The target is a STAS domain-containing protein from Micromonospora, and the sequence shown may be just one domain of it. The binder is a nanobody (VHH) of 113 residues. All structures and outcomes here are model predictions, and experiments could tell a different story.

Target sequence: MPVLATCAEIQDPQTIHHAVETMHFLAPLDEARALQAIAAVVPSNGPYASDSLAGDFLMPYLQRLLAEQRHLVLVDLVGVAAFRHLLDVFAAAGNGTALALAYSFADVFR

Starting nanobody: DVQLVESGGGLVQPGGSLRLSCAASESISSGDILAWYRQGPGEQRELVAVIIGGSAASYADSVKGRFTISRDNAKNMVYLLMSNLRPEDTAVYYCNRFNRKPWGQGTQVTVSS

Predicted structure:
């Protein structure tokens, strides 16, 4: 069974966050795959993005990607989509850092 | 294995529009990274558009502003709306989950006057 079916059904913030932490821990092995995996498990809606724990963990990660992996998040098609997904989800939840980043990159993501 | 079947291709004049469809044999989820690729005559298959989540999309520079990828998870469908088509958009278009096999048969798009 592909993980996709369980990702669509996974709404528990603790379960989502444990997956996020695991993939982030492994990111130095493959930054592109880590970003893709993190984006895949963060749902478009639901309570995860509203949890301060999620935002406090992921916003520094996104900022670090912009500082250290710019090609991945601004040029690589899959990376851009994954990065945009994370920004959109947290911006929709009212996260101030995500809103500022989304505004700054609006033309790139449009 | 998830099978993805492309349709909607055809012959169109430059400046015209087409909507390609991609039907998945199994559920697709918001976590799936879904993509359209194309392969022109004598060329390697290239990534054209990607969508993840409900609407987070990215596009190759050559199609940005002209193509729109979208998905309807309730219908297990992925779409590519192509507008302002150019002769260089002529290709077989393939839909797939990113970096997955097998490939479908594709759908031919021909842009010619």
């Amino acid at each position: 069974m592909p993980v996709l079916a369980t990702c669509a059904e996974i709404q528990d913030p603790q379960t989502i966050h444990h997956a996020v932490e695991t993939m982030h821990f492994l990111a130095p092995l493959d930054e592109a795959r880590a970003l893709q995996a993190i984006a895949a498990v963060v749902p478009s809606n639901g309570p995860y993005a509203s949890d301060s724990l999620a935002g406090d963990f992921l916003m520094p990660y996104l900022q670090r990607l912009l500082a250290e992996q710019r090609h991945l998040v601004l040029v690589d098609l899959v990376g851009v989509a994954a990065f945009r997904h994370l920004l959109d989800v947290f911006a929709a939840a009212g996260n101030g850092t995500a809103l500022a980043l989304a505004y700054s990159f609006a033309d790139v993501f449009r | 294995d998830v099978q993805l079947v492309e349709s909607g291709g055809g012959l169109v004049q430059p400046g015209g529009s087409l909507r390609l469809s991609c039907a998945a044999s199994e559920s697709i989820s918001s976590g799936d990274i879904l993509a359209w690729y194309r392969q022109g005559p004598g060329e390697q298959r290239e990534l054209v558009a990607v969508i993840i989540g409900g609407s987070a999309a990215s596009y190759a520079d050559s199609v940005k502003g002209r193509f729109t990828i979208s998905r309807d998870n309730a219908k297990n469908m992925v779409y590519l709306l192509m507008s302002n088509l150019r002769p260089e958009d002529t290709a077989v278009y393939y839909c797939n989950r990113f970096n997955r096999k097998p490939w479908g048969q594709g759908t031919q798009v021909t842009v010619s006057s």

The site is mostly helical, including the target's Gln36, Ala39, Leu77, Val78, Val80, Ala81, Arg84 and His85. The starting binder meets it with Ile33 of CDR1, framework Leu47, Val50, Ile52, Ala56 and Ser58 of CDR2, and Phe98 of CDR3. Numbering runs sequentially along each chain and follows no antibody scheme.

Substitutions are always in the binder. Each trial is built on and compared with the reference, the best design up to that point.

## Trial 1

Q: What does Gly54→Arg + Ser55→His do in CDR2, where Gly54 grazes the target's Ser44 and Ser55 grazes its Arg84?

A: The design ranks better and becomes the reference. Arg54 rests against Ser44, while His55 still only brushes Arg84. Longer side chains may cover more of the site's polar rim, though neither can be credited alone.

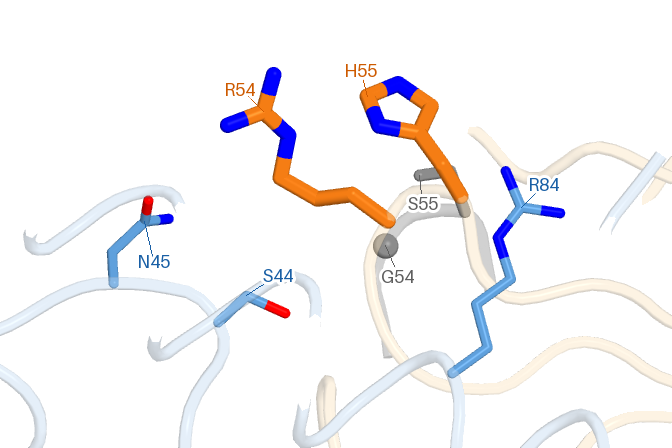
Gly54→Arg + Ser55→His near the target's Ser44 and Arg84, with old side chains in gray, new ones in orange and target residues in blue. Dashes in these pictures mark polar contacts in a single prediction; the discussion ignores those that don't recur across predictions.

## Trial 2

Q: His55 brushes the target's Arg84, and Ala56 lies against its Arg84 and His85. How does His55→Met + Ala56→Tyr fare?

A: It is far less likely to bind, by the model, which finds no convincing placement. An aromatic ring may be too bulky where alanine sits so near the helix.

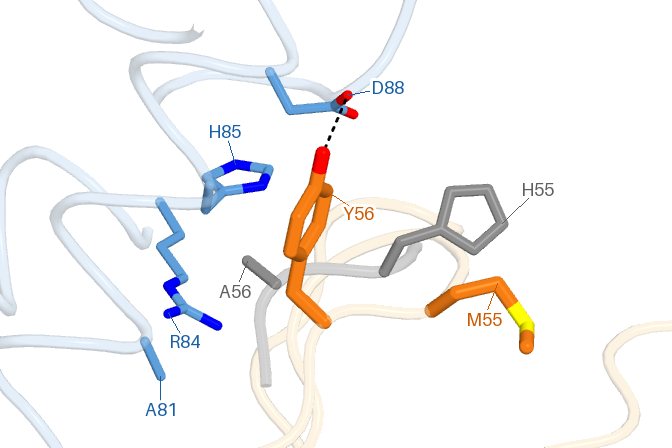
His55→Met + Ala56→Tyr with the target's Arg84, His85 and Asp88.

## Trial 3

Q: What follows from Arg54→Thr + Ala56→Val, given that Arg54 meets the target's Ser44 and Ala56 its Arg84 and His85?

A: The variant ranks far worse and has no reliable pose. Even valine's branch could crowd position 56, although losing arginine's reach may also matter.

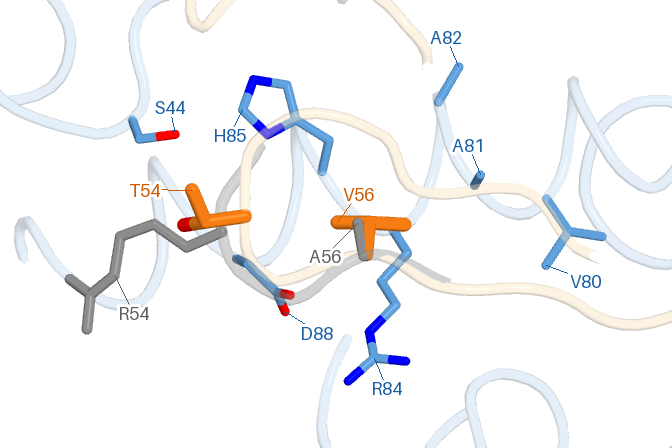
Arg54→Thr + Ala56→Val, overlaid on the reference pose, with the target's Ser44, Arg84 and His85.

## Trial 4

Q: Ile52 touches the target's Ala39, Ala81, Ala82 and His85, while Ser58 touches its Leu77 and Val80 and hydrogen-bonds to the Leu77 backbone. What about Ile52→Pro + Ser58→Gly?

A: The pair is predicted to destabilize the complex severely, leaving its geometry uncertain. Proline lacks isoleucine's reach and glycine has no hydroxyl, so nonpolar contact and a polar anchor probably go together.

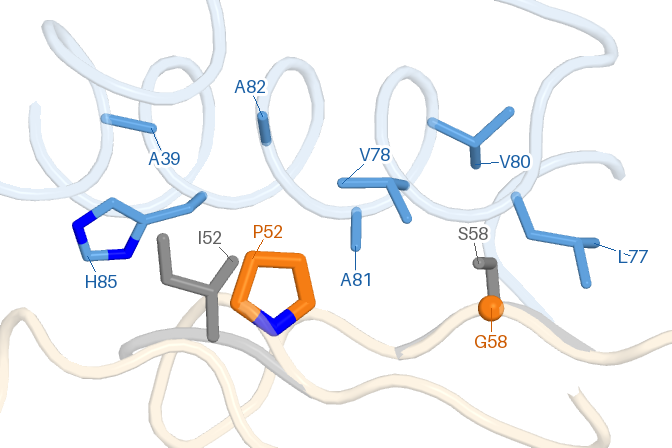
Ile52→Pro + Ser58→Gly, overlaid on the reference pose, with the target's Ala39, Leu77 and Ala81.

## Trial 5

Q: What happens with Ile33→Val + Val50→Pro, where Ile33 contacts the target's Gln36 and Val78, and Val50 also contacts Val78?

A: Binding is more likely, by the model, and this becomes the reference. Val33 keeps both partners, and Pro50 adds Leu77. As the binder resettles, Ile52 gains Gln36, Ala40 and Val78 but leaves His85. Ala56 leaves Arg84, and the binder's Ser30 loses a hydrogen bond to the target's Glu9. Compact side chains may let the nonpolar surfaces nest more closely.

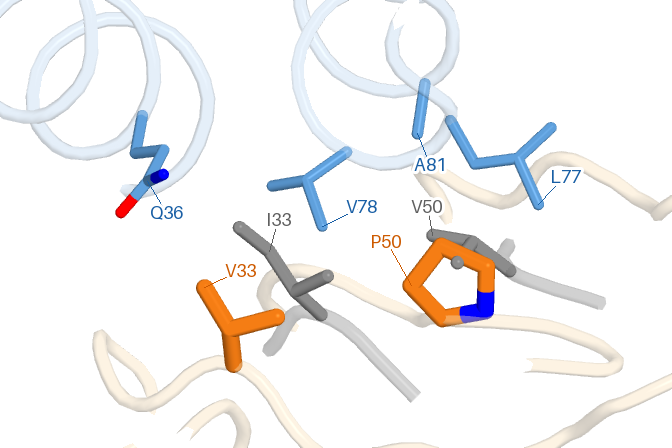
Ile33→Val + Val50→Pro with the target's Gln36, Leu77 and Val78.

## Trial 6

Q: Ser29 in CDR1 has no lasting contact, whereas Ile52 spans the target's Gln36, Ala40, Val78, Ala81 and Ala82. What comes of Ser29→Tyr + Ile52→Val?

A: It ranks much worse. Tyr29 reaches Glu9, Ala40 and Val41 and hydrogen-bonds to the Ala40 backbone, but the binder moves, and Val52 touches only Ala81, Ala82 and His85. New contacts at the edge apparently cannot offset a poorer fit in the middle.

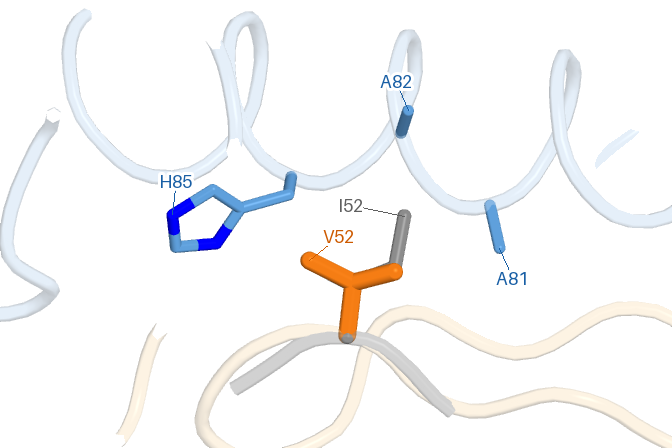
Ile52→Val, with the old binder overlaid on the new pose, beside the target's Ala81, Ala82 and His85.

## Trial 7

Q: How does Ala57→Pro + Ser58→Thr fare, with Ala57 skimming the target's Ala81 and Arg84, and Ser58 hydrogen-bonded to Leu77 beside Val80 and Ala81?

A: Predicted binding becomes much less likely, and no dependable pose emerges. Threonine keeps a hydroxyl, but its methyl may not fit, or proline may distort the adjoining backbone.

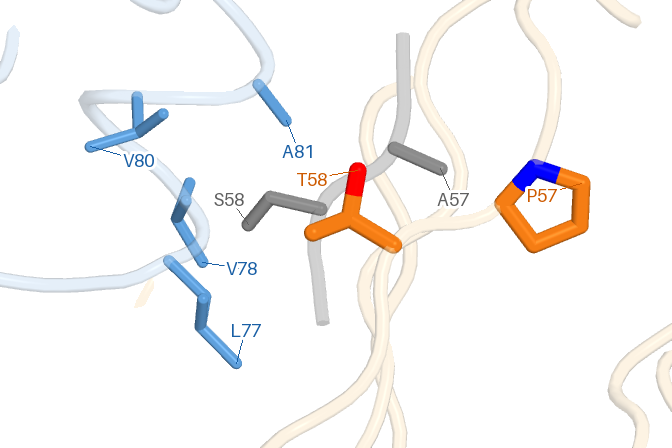
Ala57→Pro + Ser58→Thr with the target's Leu77, Val80 and Ala81.

## Trial 8

Q: Ser29 lacks a steady partner, and Ala56 rests on the target's His85. What does Ser29→Thr + Ala56→Ser do?

A: The model predicts a much less stable complex. Thr29 stays free, Ser56 hydrogen-bonds to His85, and the Ala57 backbone bonds to Arg84. However, the binder slides, parting Val33 from Val78 and Ile52 from Gln36 and Ala40. The polar gains seem to cost more valuable packing.

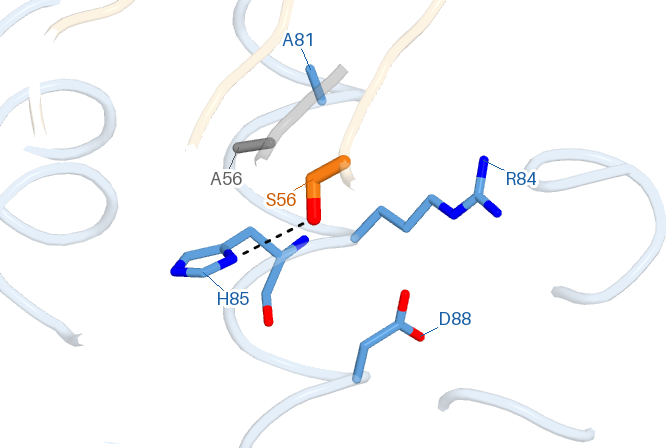
Ala56→Ser with the target's Ala81, Arg84 and His85.

## Trial 9

Q: What about Ile52→Val + Phe98→Trp, where Ile52 bridges the target's helices at Gln36 and Ala81, and Phe98 lies against its Val78?

A: This ranks far below the reference. Trp98 holds Val78 and adds Gln36, but Val52 meets only Ala39 and Ala40, and His55 loses Ser44. As in trial 6, valine appears too short to span both helices, though tryptophan may share the blame.

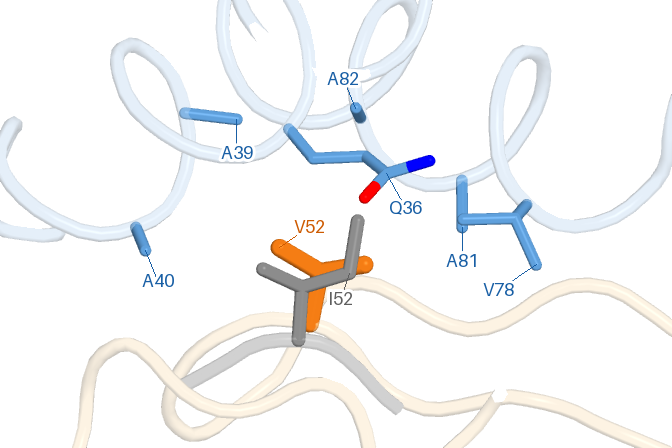
Ile52→Val with the target's Ala39, Ala40, Val78 and Ala82.

## Trial 10

Q: Ala57 lightly touches the target's Ala81 and Arg84, and Phe98 sits on its Val78. What follows from Ala57→Thr + Phe98→Tyr?

A: The pair is predicted to stabilize the complex and is carried into the reference. Both positions keep the same partners, so the contacts do not explain the gain. Threonine may suit the extended backbone, and tyrosine may offer a hydroxyl to solvent while preserving the ring's fit.

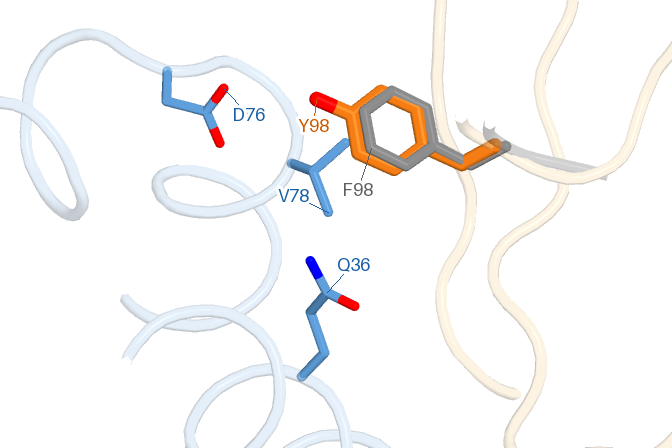
Phe98→Tyr with the target's Gln36, Asp76 and Val78.

## Trial 11

Q: What does Ser58→Asn + Asn99→Gly do, given Ser58's hydrogen bond to the target's Leu77 and no regular contact for Asn99 in CDR3?

A: The variant is far less likely to bind, by the model, and cannot be placed reliably. Asparagine may be too long to reproduce serine's bond, while glycine could loosen CDR3.

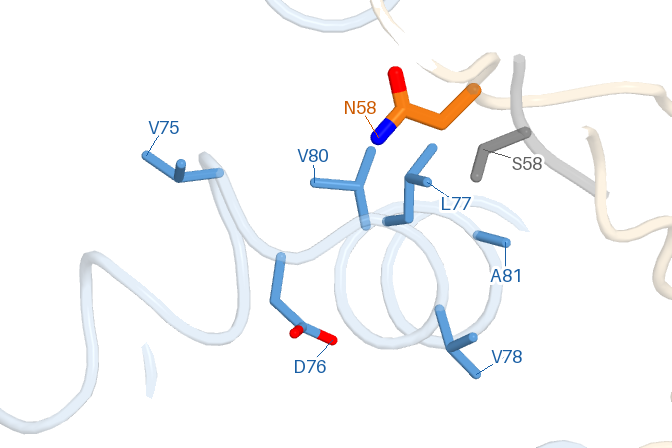
Ser58→Asn with the target's Leu77, Val80 and Ala81.

## Trial 12

Q: Ile52 now contacts the target's Gln36, Ala40, Val78 and Ala82, and His55 its Ser44. How does Ile52→Leu + His55→Tyr compare?

A: It ranks worse. Tyr55 spreads across Pro43, Ser44 and His85, but Leu52 misses Ala40 and Ser58 loses Val80. Leucine's different branching or tyrosine's bulk may disturb the central fit.

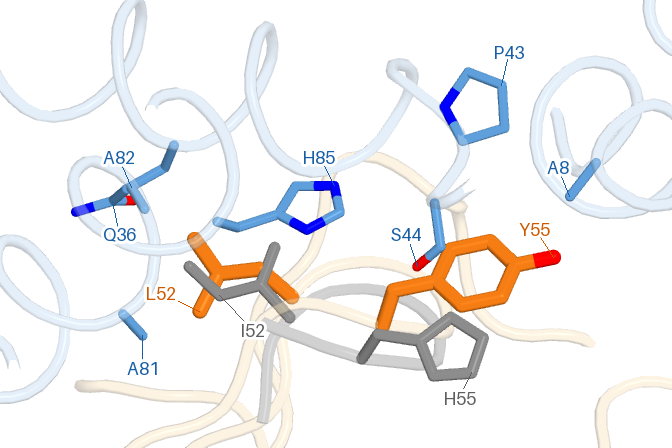
Ile52→Leu + His55→Tyr with the target's Gln36, Pro43, Ser44, Ala82 and His85.

## Trial 13

Q: What happens with Ser58→Asn + Lys101→Ser, where Ser58 bonds to the target's Leu77 and Lys101 in CDR3 has no stable partner?

A: Strong destabilization is predicted, with no trustworthy pose. Asn58 has now fared badly alongside different substitutions away from the interface, making it the likely cause.

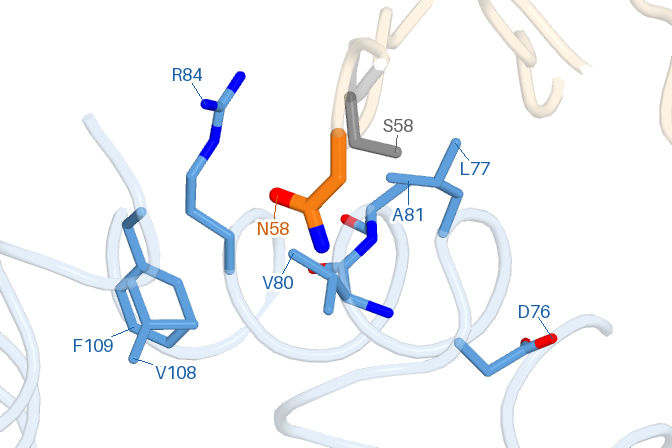
Ser58→Asn, overlaid on the reference pose, with the target's Leu77, Val80 and Ala81.

## Trial 14

Q: Ile52 lies among the target's Gln36, Ala40, Val78 and Ala82, and Ser58 bonds to its Leu77. What comes of Ile52→Leu + Ser58→Met?

A: The ranking is far worse. Leu52 keeps those partners, and Met58 extends to Arg84 but lacks the hydrogen bond. The binder repositions: its Asp32 forms a salt bridge with the target's Arg33, its Arg54 reaches Cys7 and Glu9, and its Val33 leaves Gln36. These gains apparently cannot replace serine's anchor.

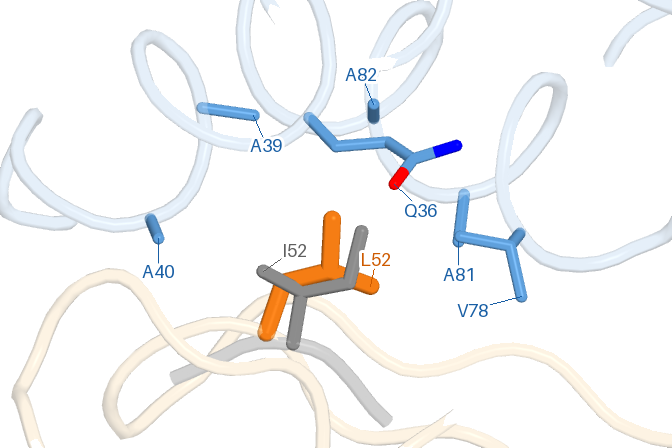
Ile52→Leu with the target's Gln36, Ala40, Val78 and Ala82.

## Trial 15

Q: With Arg54 no longer in steady contact and Ala56 against the target's His85, what does Arg54→Asn + Ala56→Val do?

A: The model makes binding far less likely. Asn54 stays free and Val56 adds Ala81, but the binder is displaced. His55 trades Ser44 for a hydrogen bond to His85, and Ser58 loses both Val80 and its bond to Leu77. Extra bulk at 56 plausibly levers the serine out of position.

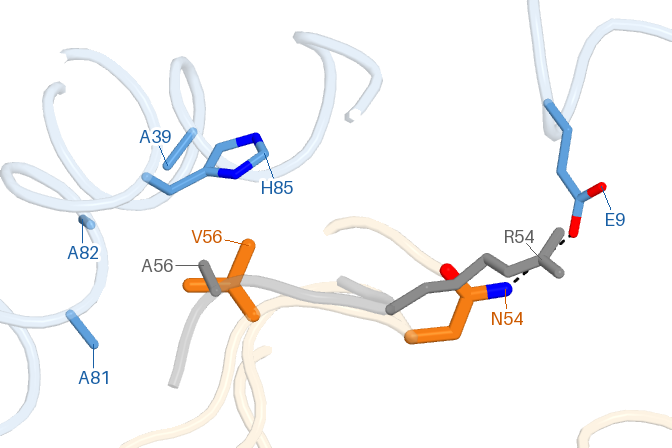
Arg54→Asn + Ala56→Val with the target's Ala81 and His85.

## Trial 16

Q: His55 leans on the target's Ser44, and Tyr59 in CDR2 grazes its Leu77. What about His55→Ser + Tyr59→Phe?

A: The ranking is about level, and the reference stays. Ser55 hydrogen-bonds to Ser44, and Phe59 still grazes Leu77. A small polar contact seems able to stand in for histidine's ring, and the Tyr59 hydroxyl looks dispensable.

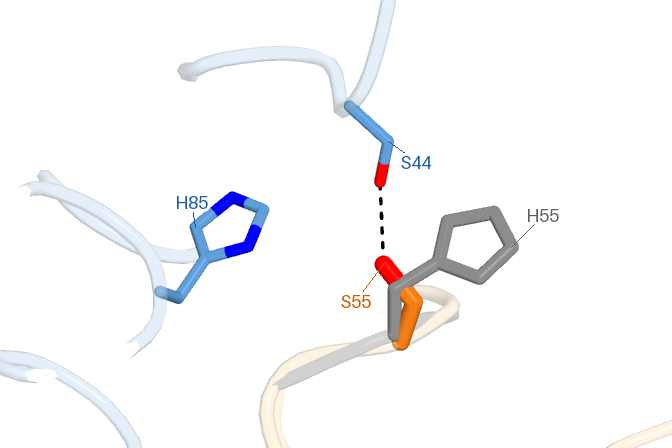
His55→Ser with the target's Ser44 and His85.

## Trial 17

Q: How does Pro50→Arg + Arg54→Asn fare, when Pro50 covers the target's Leu77 and Val78 and Arg54 has no lasting contact?

A: It is predicted to destabilize the complex greatly, and the pose is unresolved. A long, charged side chain probably cannot be buried against this nonpolar patch, although Asn54 may contribute.

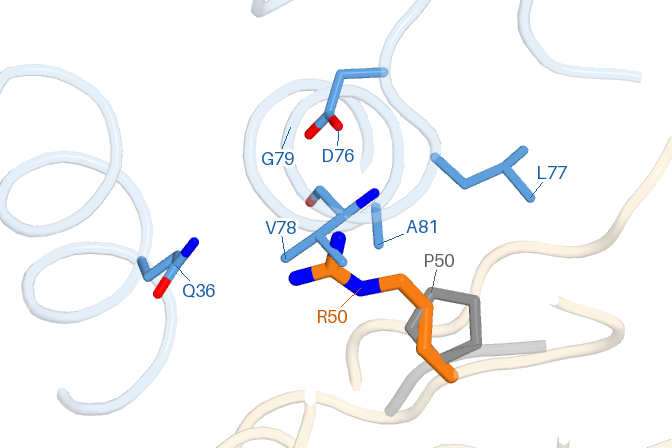
Pro50→Arg, overlaid on the reference pose, with the target's Leu77 and Val78.

## Trial 18

Q: Thr57 brushes the target's Ala81 and Arg84, while Ser58 bonds to Leu77 and touches Val80 and Ala81. What follows from Thr57→Ser + Ser58→Asp?

A: The design ranks much worse. Ser57 brushes only Ala81. Asp58 forms a salt bridge with Arg84 but loses Val80 and the Leu77 bond. A normally charged carboxylate cannot donate a hydrogen bond as serine can, and likely sits poorly among nonpolar neighbors.

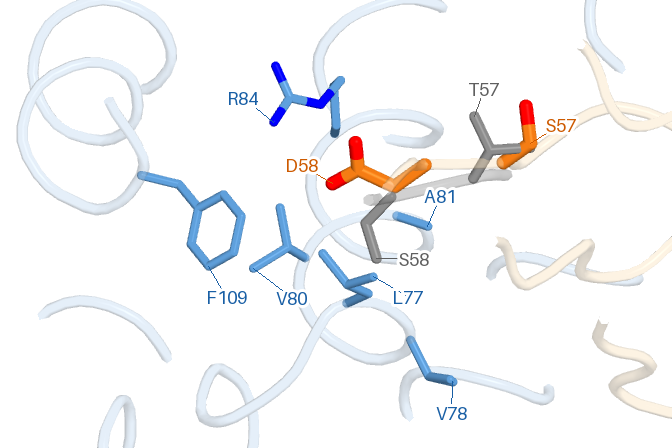
Thr57→Ser + Ser58→Asp with the target's Leu77, Val80, Ala81 and Arg84.

## Trial 19

Q: In CDR1, Ser30 makes a backbone-to-backbone hydrogen bond with the target's Ala5, and Gly31 skims Ala5 and Ala40. What does Ser30→Glu + Gly31→Asn do?

A: Predicted binding is essentially unchanged, and the reference is kept. The Ala5 bond disappears, Glu30 brushes Ala40, and Asn31 lightly meets Ala37, Ala40 and Val41. This edge seems to accept alternative contacts.

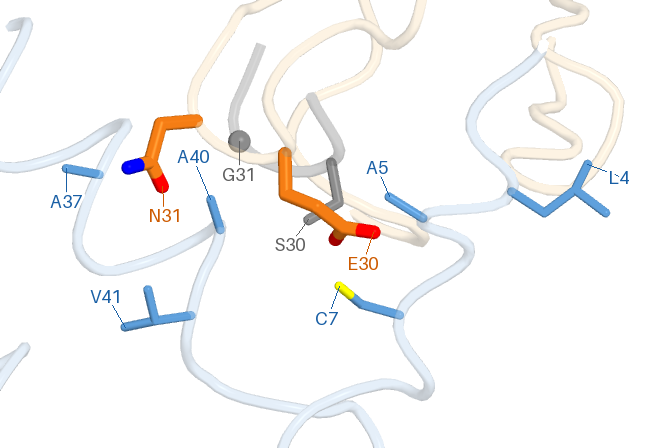
Ser30→Glu + Gly31→Asn with the target's Ala5, Ala37, Ala40 and Val41.

## The resulting design

The best design overall comes from trial 10 and carries Ile33→Val + Val50→Pro + Gly54→Arg + Ser55→His + Ala57→Thr + Phe98→Tyr. It ranks far better than the start, and the model is confident of its interface.

Final nanobody: DVQLVESGGGLVQPGGSLRLSCAASESISSGDVLAWYRQGPGEQRELVAPIIGRHATSYADSVKGRFTISRDNAKNMVYLLMSNLRPEDTAVYYCNRYNRKPWGQGTQVTVSS

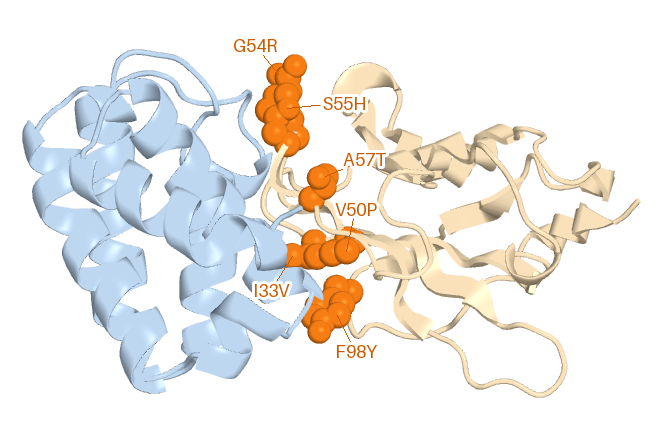
The whole final complex, with the target in pale blue, the binder in pale orange and side chains that differ from the start as orange spheres.

## What this target wants

The predictions favor close nonpolar cover of the target's Leu77 and Val78, supplied by the binder's compact Val33 and Pro50, framework Leu47 and aromatic Tyr98. They favor isoleucine at 52 to reach from Gln36 and Ala40 across to Val78 and Ala82, a small alanine at 56 against His85, and serine at 58 to hydrogen-bond with the Leu77 backbone. Every variant altering 52, 56 or 58 ranks worse, though always with a second substitution present.

The rim looks more forgiving: histidine or serine at 55 suits the target's Ser44, and binder positions 30, 31 and 59 accept the changes tried. The predictions argue against arginine at 50, shorter or differently branched residues at 52, anything larger at 56 or 58, and new hydrogen bonds or salt bridges gained at the expense of the central fit.